The target is a NERD domain-containing protein from Bacillaceae.

Target sequence: MAQLIKLEDYVSRYEWNVYRYPSQFIRMKQDNWKEMHNLWLNDDFAHNIKTDDPEPIMSKWKSFLKPDSRKTTTATELHDDPIDLPKTENDLRYYFLDKLFPLQLKWATSTATDVSFMPNDYYENDRLKYFLMRFPDTYLLMYYPIFNVKKAPVEGNIIFISPIGIEIIHMIEKQPGTLITADGERTWLVKEEAKQETKMLSPLLALKRTEKIVKSIMNQAGIALPVSKVVLSRTNHIASLKESYNTKIIGKHEYEDWFTEKRNLVSPLKNQQLKTAELLLKHCQTTAVKRPEWESDDDEAFLSGSGEKGS

Starting minibinder: DDLEELRDRMDEAKFMMQVLSDYVDEDNDEYKKLREMFRDAKKSINKGDLDVAEKEAKKLQVMLFFMFFRIR

Backbone model:
């Protein structure tokens, strides 16, 4: 699962310590996967609800939720079987990643001092899920960051920061059977089935703008990581007459090779990668409110009840 | 360093519990149990029982993940 270092203009936990949190996330994910995998191998996955206590913690949660709530919920009658255990290791991996995705959204957009109000529809965002769930945890994702530039905020593209380089991505997902013709720098042609040909704004303009911002920031720090631009469609054919714009056009027919190459990257986190992520985050807009109760590192205050103790 | 790794685990557990408090009432029995587990691990670190503290910290991390997996 790739790491969400920036979601639009929401708070980023990574901005606090971009050199520590990426490695910490990888370690935390690996440790919890190993524990879940061990429980599954030992046929203890369901039994982990029943800890060593007379009433296991998961059994206490079951009792606290009341068995009747599961029986009386008509919306959940579709799943009478309480646990459909993963049968293969791959099934277990998908289960773990599917549960890790909403955890990452909460973890990556929270800090001790600030909170952003994130709409619940992000948990159902298929594009965000795709970029996080399908790629290695050494990929750092900025999902449509807003850059603070001299005159006005500028919405960026999707940015993948890998150990070997930076990809600025524009994704196109139109109706199946739609043909896209990359016919210039200003507009592209769109032909939907049984409709007149229309025009769309060329993605090349936005990609070039984001590239200029990213390269400007990197050049000020002397970072030499490669930066590339990608127009990506998993489902639409993109006919291109020229690739003179230094941009990869990855349509339906090129997608599997591109995806396999990116997914199969094996590399640790790199210092230049982390430095790039740090610098880009510093230039991002963040919209948040301060938390009143999380300002102390004092464990005694935390253990006694956060923020509710007046002086 | 084993102690520094334990401190990192405890800092992350504290942060995850603080995030969890945005979604779960701190008076919730399950949350109170997590707070007790955190206290026990800190006590073990302070006594220098690092092997015990490591086991307690790992158990706490697993329980935190399971609780997060149940939140929508």
């Amino acid at each position: 699962m790739a790491q969400l270092i920036k979601l639009e203009d929401y708070v980023s936990r990574y901005e606090w310590n971009v050199y520590r949190y990426p490695s910490q996330f990888i370690r935390m994910k690996q440790d919890n996967w190993k524990e879940m995998h061990n429980l599954w191998l030992n046929d203890d996955f369901a039994h982990n609800i029943k800890t060593d206590d007379p009433e296991p913690i998961m059994s206490k949660w079951k009792s606290f939720l009341k068995p009747d709530s599961r029986k009386t919920t008509t919306a959940t009658e579709l799943h009478d079987d309480p646990i459909d255990l993963p049968k293969t290791e791959n099934d277990l991996r998908y289960y773990f990643l599917d549960k890790l995705f909403p955890l990452q959204l909460k973890w990556a957009t929270s800090t001790a001092t600030d909170v952003s109000f994130m709409p619940n529809d992000y948990y159902e965002n298929d594009r965000l899920k795709y970029f996080l769930m399908r790629f290695p945890d050494t990929y750092l994702l900025m999902y449509y960051p807003i850059f603070n530039v001299k005159k006005a905020p500028v919405e960026g593209n999707i940015i993948f920061i890998s150990p070997i380089g930076i990809e600025i991505i524009h994704m196109i997902e139109k109706q199946p059977g739609t043909l896209i013709t990359a016919d210039g720098e200003r507009t592209w042609l769109v032909k939907e089935e049984a409709k007149q040909e229309t025009k769309m704004l060329s993605p090349l303009l936005a990609l070039k703008r984001t590239e200029k911002i990213v390269k400007s920031i990197m050049n000020q720090a002397g970072i030499a990581l490669p930066v590339s631009k990608v127009v990506l469609s998993r489902t639409n054919h993109i006919a291109s007459l020229k690739e003179s714009y230094n941009t990869k056009i990855i349509g339906k027919h090129e997608y599997e090779d591109w995806f396999t190459e990116k997914r199969n990257l094996v590399s640790p986190l790199k210092n230049q990668q982390l430095k790039t992520a740090e610098l880009l985050l510093k230039h991002c807009q963040t919209t948040a409110v301060k938390r009143p109760e999380w300002e102390s590192d004092d464990d005694e205050a935390f253990l006694s009840g956060s923020g509710e103790k007046g002086s | 360093d084993d102690l520094e790794e334990l401190r990192d685990r405890m800092d992350e557990a504290k942060f995850m519990m603080q995030v969890l408090s945005d979604y779960v009432d701190e008076d919730n029995d399950e949350y109170k149990k997590l707070r007790e587990m955190f206290r026990d691990a800190k006590k073990s670190i302070n006594k220098g029982d690092l092997d015990v503290a490591e086991k307690e910290a790992k158990k706490l991390q697993v329980m935190l993940f399971f609780m997060f997996f149940r939140i929508r």

All structures and binding effects here come from computation, not experiment.

## Mutant 1

What does R9Y do in the binder's first helix?

Prediction: It is predicted to diminish binding sharply. R9 forms a salt bridge with target D31, which tyrosine cannot do. The mutant has no reliable modelled pose, so the cause is uncertain. The starting design remains the reference.

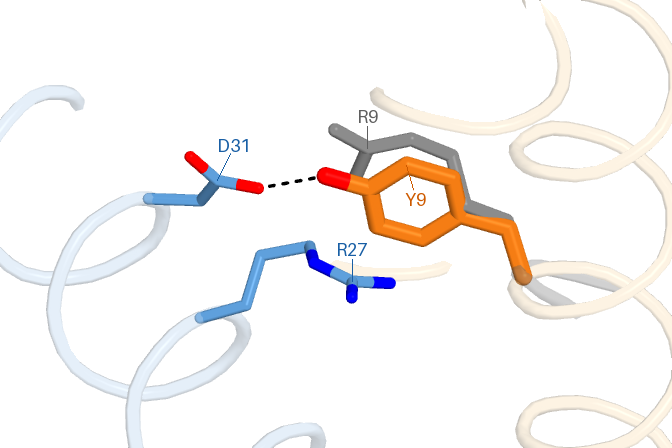
R9Y beside target R27 and D31, with the old side chain gray, the new one orange and target residues blue. These views use one predicted model apiece and draw its polar contacts as dashes; some don't hold up in repeat predictions, and the text doesn't count them.

## Mutant 2

How do K14R, D22Q and F38L fare together?

Prediction: Expected binding falls steeply. Binder position 14 loses its salt bridge with target D299, and position 22 loses its bridge with target R291. Binder F38 lies against target D299, F302 and L303, whereas the smaller leucine only grazes D299. Any of these losses could contribute.

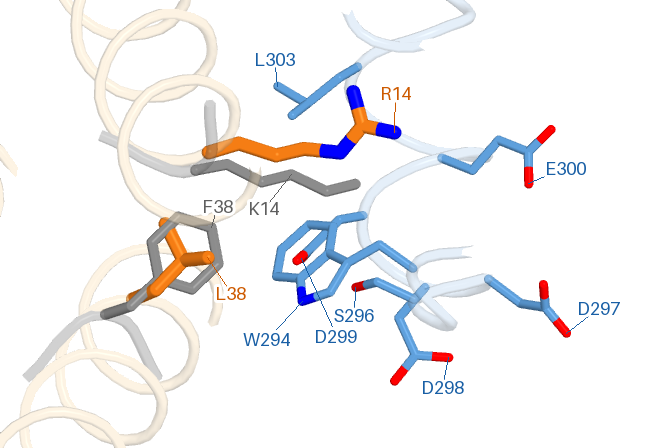
K14R and F38L near target D297, D299 and L303.

## Mutant 3

What follows from F65V in the third helix?

Prediction: This replacement is predicted to boost binding. Valine keeps the phenylalanine's contacts with target M28, N32 and L103, giving up L100. The binder shifts, and its D8 gains a hydrogen bond to target Q24. A smaller hydrophobic side chain may let the helices settle more favorably. This mutant becomes the reference.

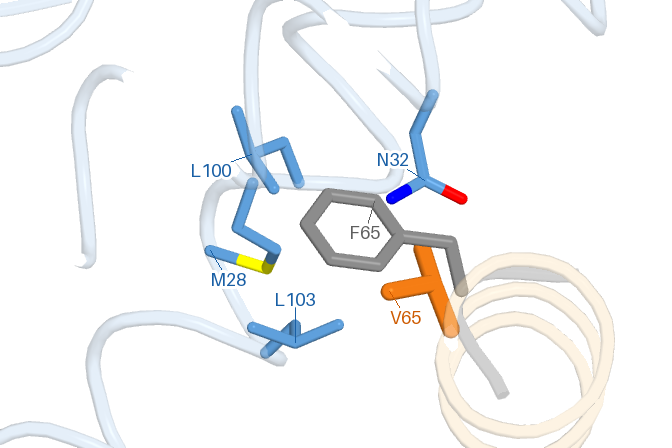
F65V among target M28, N32, L100 and L103.

## Mutant 4

Does E30F, in the second helix, change binding?

Prediction: It is predicted to diminish binding. Neither side chain touches the target consistently, so local contacts do not explain the result. The pose moves, loosening binder E12 from target Q24.

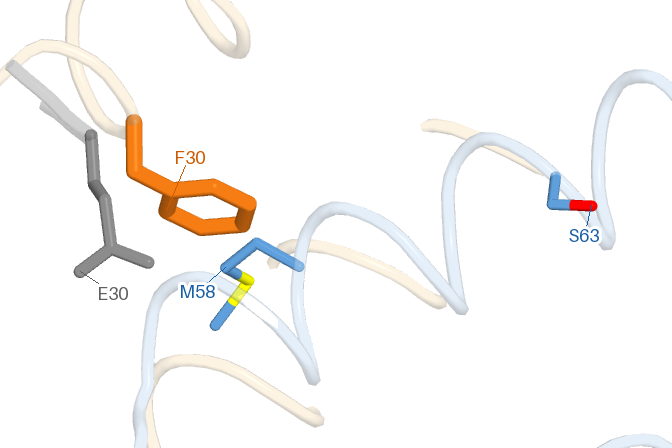
E30F with target M58 and S63.

## Mutant 5

What happens with R9W, Y23E and I71W?

Prediction: Together they are predicted to diminish binding greatly. Binder E23 gains a salt bridge with target K106, but W71 loses the isoleucine's contact with that lysine, and W9 cannot pair with target D31. Binder D8 also parts from target Q24 and R27. The new charge pairing apparently cannot offset the losses.

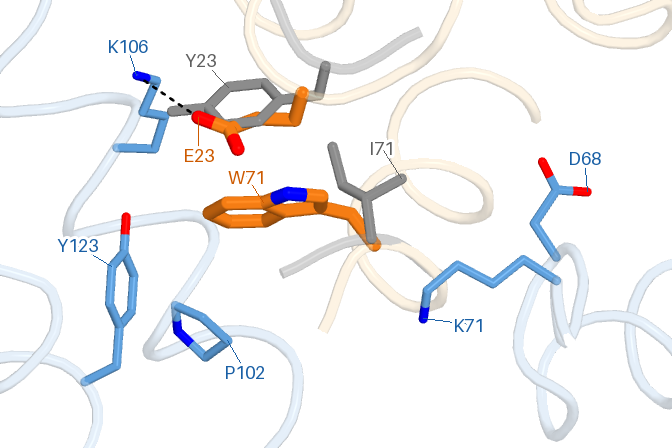
Y23E and I71W around target P102, K106 and Y123.

## Mutant 6

What is the effect of R39K in the second helix?

Prediction: Computed binding is essentially unchanged. Lysine keeps the positive charge and reaches target F302, where the arginine has no lasting contact. Meanwhile, binder K14 loses its salt bridge with target D299, so gain and loss may cancel. The reference keeps R39.

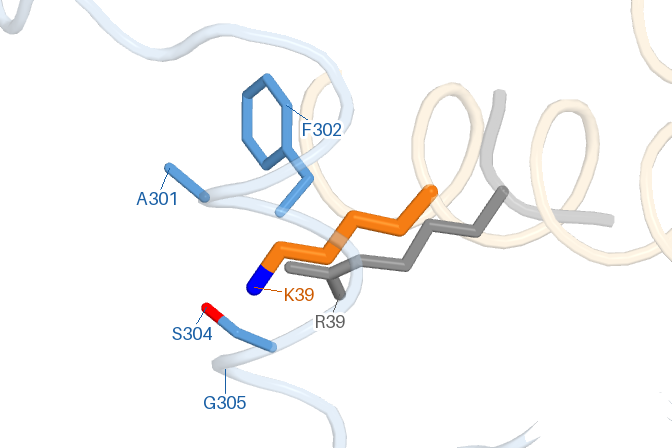
R39K near target A301 and F302.

## Mutant 7

How does M10V in the first helix fare?

Prediction: The model has it diminishing binding severely. Neither residue makes a stable target contact, yet the binder moves and its D8 separates from target Q24 and R27. Valine's branched side chain is less suited to helices than methionine's, which may explain an indirect effect.

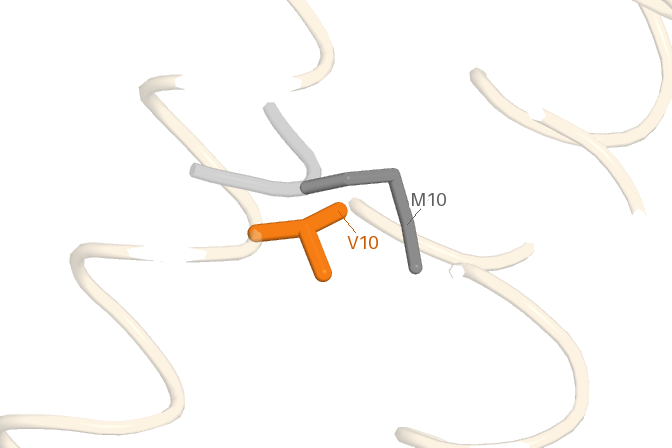
M10V, with no target residue close enough to be drawn.

## Mutant 8

What comes of combining D8S, R9L and R35Y?

Prediction: The combination is predicted to diminish binding. Binder D8 forms salt bridges with target R20 and R27, which neutral serine cannot keep. L9 gives up the bridge to target D31, Y35 finds no regular partner, and binder D11 loses its bridge to target R20. Weakened charge pairing along the first helix is a plausible cause.

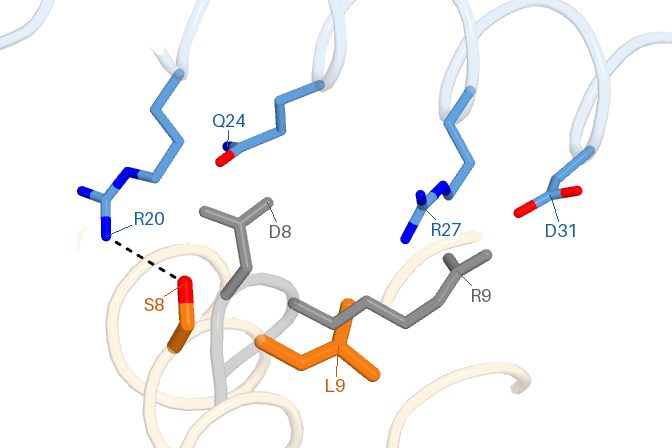
D8S and R9L facing target R20, Q24, R27 and D31.

## Mutant 9

What do E12R, V19A and R39K do together?

Prediction: A large drop in binding is expected. Binder R12 pairs with target D31, while binder R9 loses that partner. R12 also brings positive charge close to target R27, a likely source of repulsion. A19 loses the valine's contacts with target K106 and W294, and K39 touches target L303. The charge reversal is a suspect, but is not tested alone.

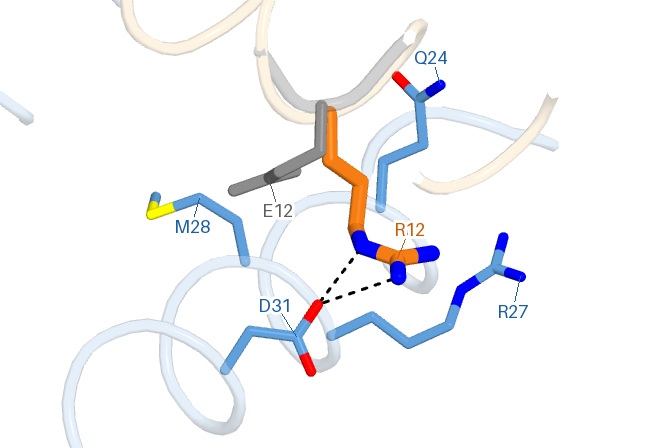
E12R near target Q24, R27, M28 and D31, with the old binder laid onto the new pose.

## Mutant 10

How does binding respond to R39L, N46Y and V65Q?

Prediction: These replacements are predicted to diminish binding greatly, leaving no trustworthy pose. In the reference, binder R39 and N46 make no persistent target contacts, while V65 rests against target M28, N32 and L103. Polar glutamine may suit that largely hydrophobic patch poorly, though its share of the effect is unknown.

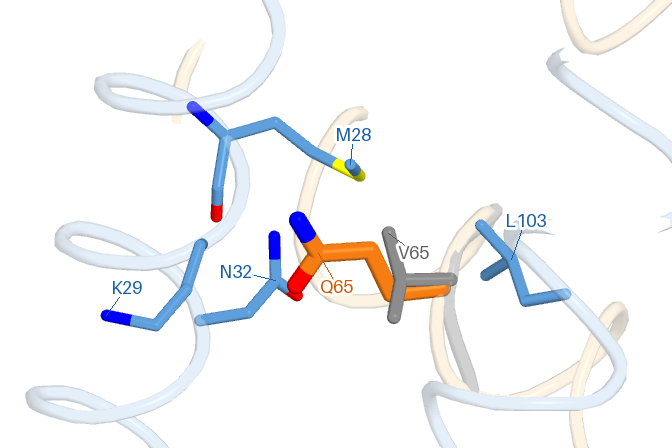
V65Q near target M28, N32 and L103, with the mutant laid onto the reference pose.

## Mutant 11

What is the result of D11Y, R39Y and Q61W?

Prediction: Modelled binding is much weaker. Binder Y11 loses the aspartate's salt bridge with target R20. W61 still touches target M28 but lacks the glutamine's hydrogen bond to D31, and Y39 makes no sustained contact. The added aromatic bulk seems a poor exchange for those polar interactions.

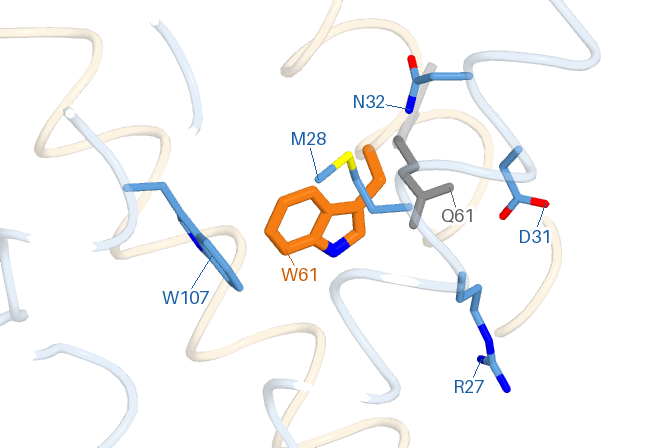
Q61W among target R27, M28, D31, N32 and W107.

## Mutant 12

What about M63E, F69Y and R72F toward the binder's C-terminus?

Prediction: They are predicted to diminish binding sharply, and the pose becomes uncertain. In the reference, binder F69 nestles among target M36, F96, K99, L100 and L103, where a tyrosine hydroxyl could be costly to bury. Binder R72 makes a backbone hydrogen bond with target K106, and M63 has no firm contact. No single replacement can be blamed.

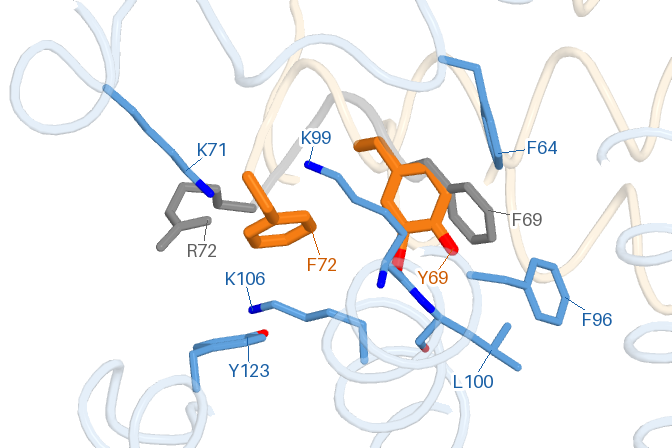
F69Y and R72F near target F96, K99, L100, K106 and Y123.

## Mutant 13

How do R9Y, K14L and V19A fare as a set?

Prediction: The set is predicted to boost binding. Binder Y9 lies against target R27 without the arginine's like-charge repulsion, though the bridge to D31 is gone. L14 loses the bridge to target D299 and only brushes that loop, while A19 leaves target K106 and W294. The binder shifts, so the gain may reflect its overall seating. R9Y fares badly alone in the starting design, suggesting that context matters, and no replacement earns sole credit. This mutant becomes the reference.

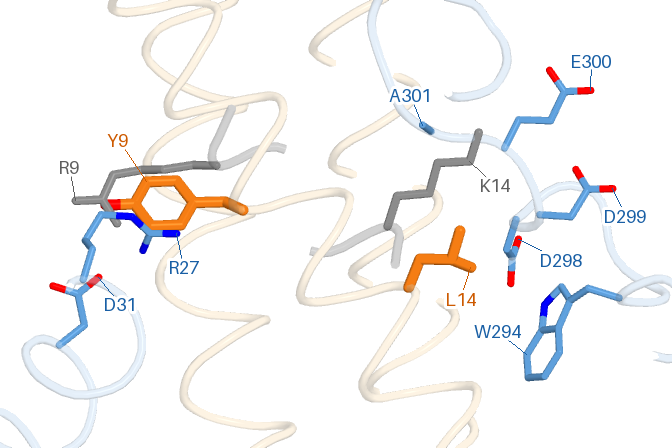
R9Y and K14L with target R27, D31, W294, D298 and D299.

## Mutant 14

What does M10V do in this reference?

Prediction: It is again predicted to diminish binding severely, this time with no dependable pose. Binder M10 now touches target F302, which the shorter valine might not reach. Since M10V also fares badly without that contact, a disturbed helix better fits both cases.

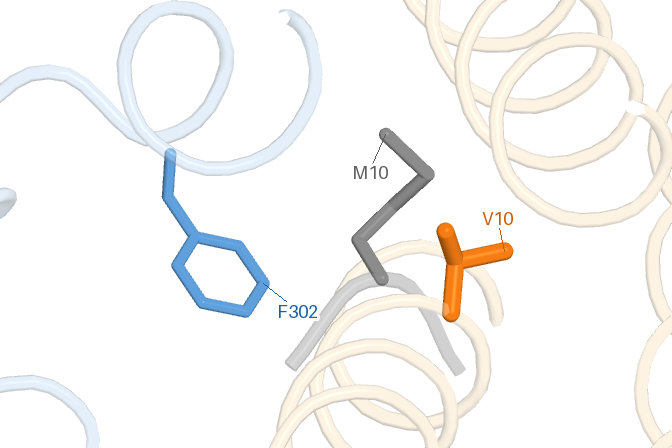
M10V beside target F302.

## What the target wants

The best design is mutant 13, carrying R9Y, K14L, V19A and F65V. It has a confidently modelled interface and is predicted to bind far better than the start.

Final sequence: DDLEELRDYMDEALFMMQALSDYVDEDNDEYKKLREMFRDAKKSINKGDLDVAEKEAKKLQVMLVFMFFRIR

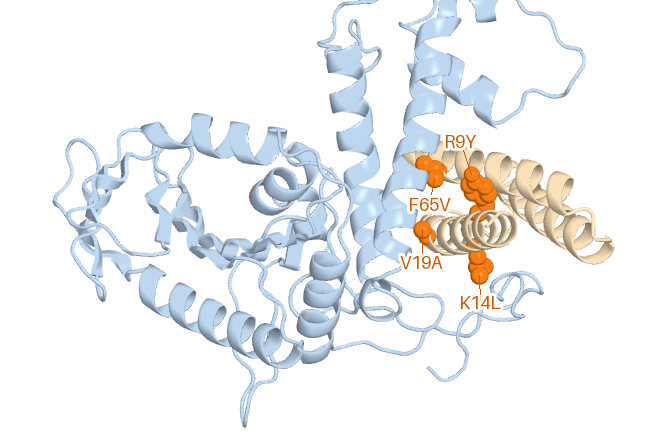
The final complex, with the target pale blue, the binder pale orange and side chains that differ from the start as orange spheres.

The predictions favor a hydrophobic center. Binder F15, F66, F68 and F69 cover a target surface that includes M36, W61, F96, L100, L103 and W107, while compact valine is preferred to phenylalanine at binder position 65.

Around this center, they favor complementary charges. Acidic D8, D11 and E12 on the binder face target R20 and R27, binder D22 pairs with target K106, and binder R35 and R39 meet target D298. Several of these are altered only in combinations, so their individual worth is uncertain.

The predictions also favor keeping binder M10 and E30, and support Y9, L14 and A19 only as a set alongside V65. They argue against valine at position 10 and, more tentatively, against positive charge at 12, added polarity at 65 or 69, and trading polar contacts for aromatic bulk at 11 and 61.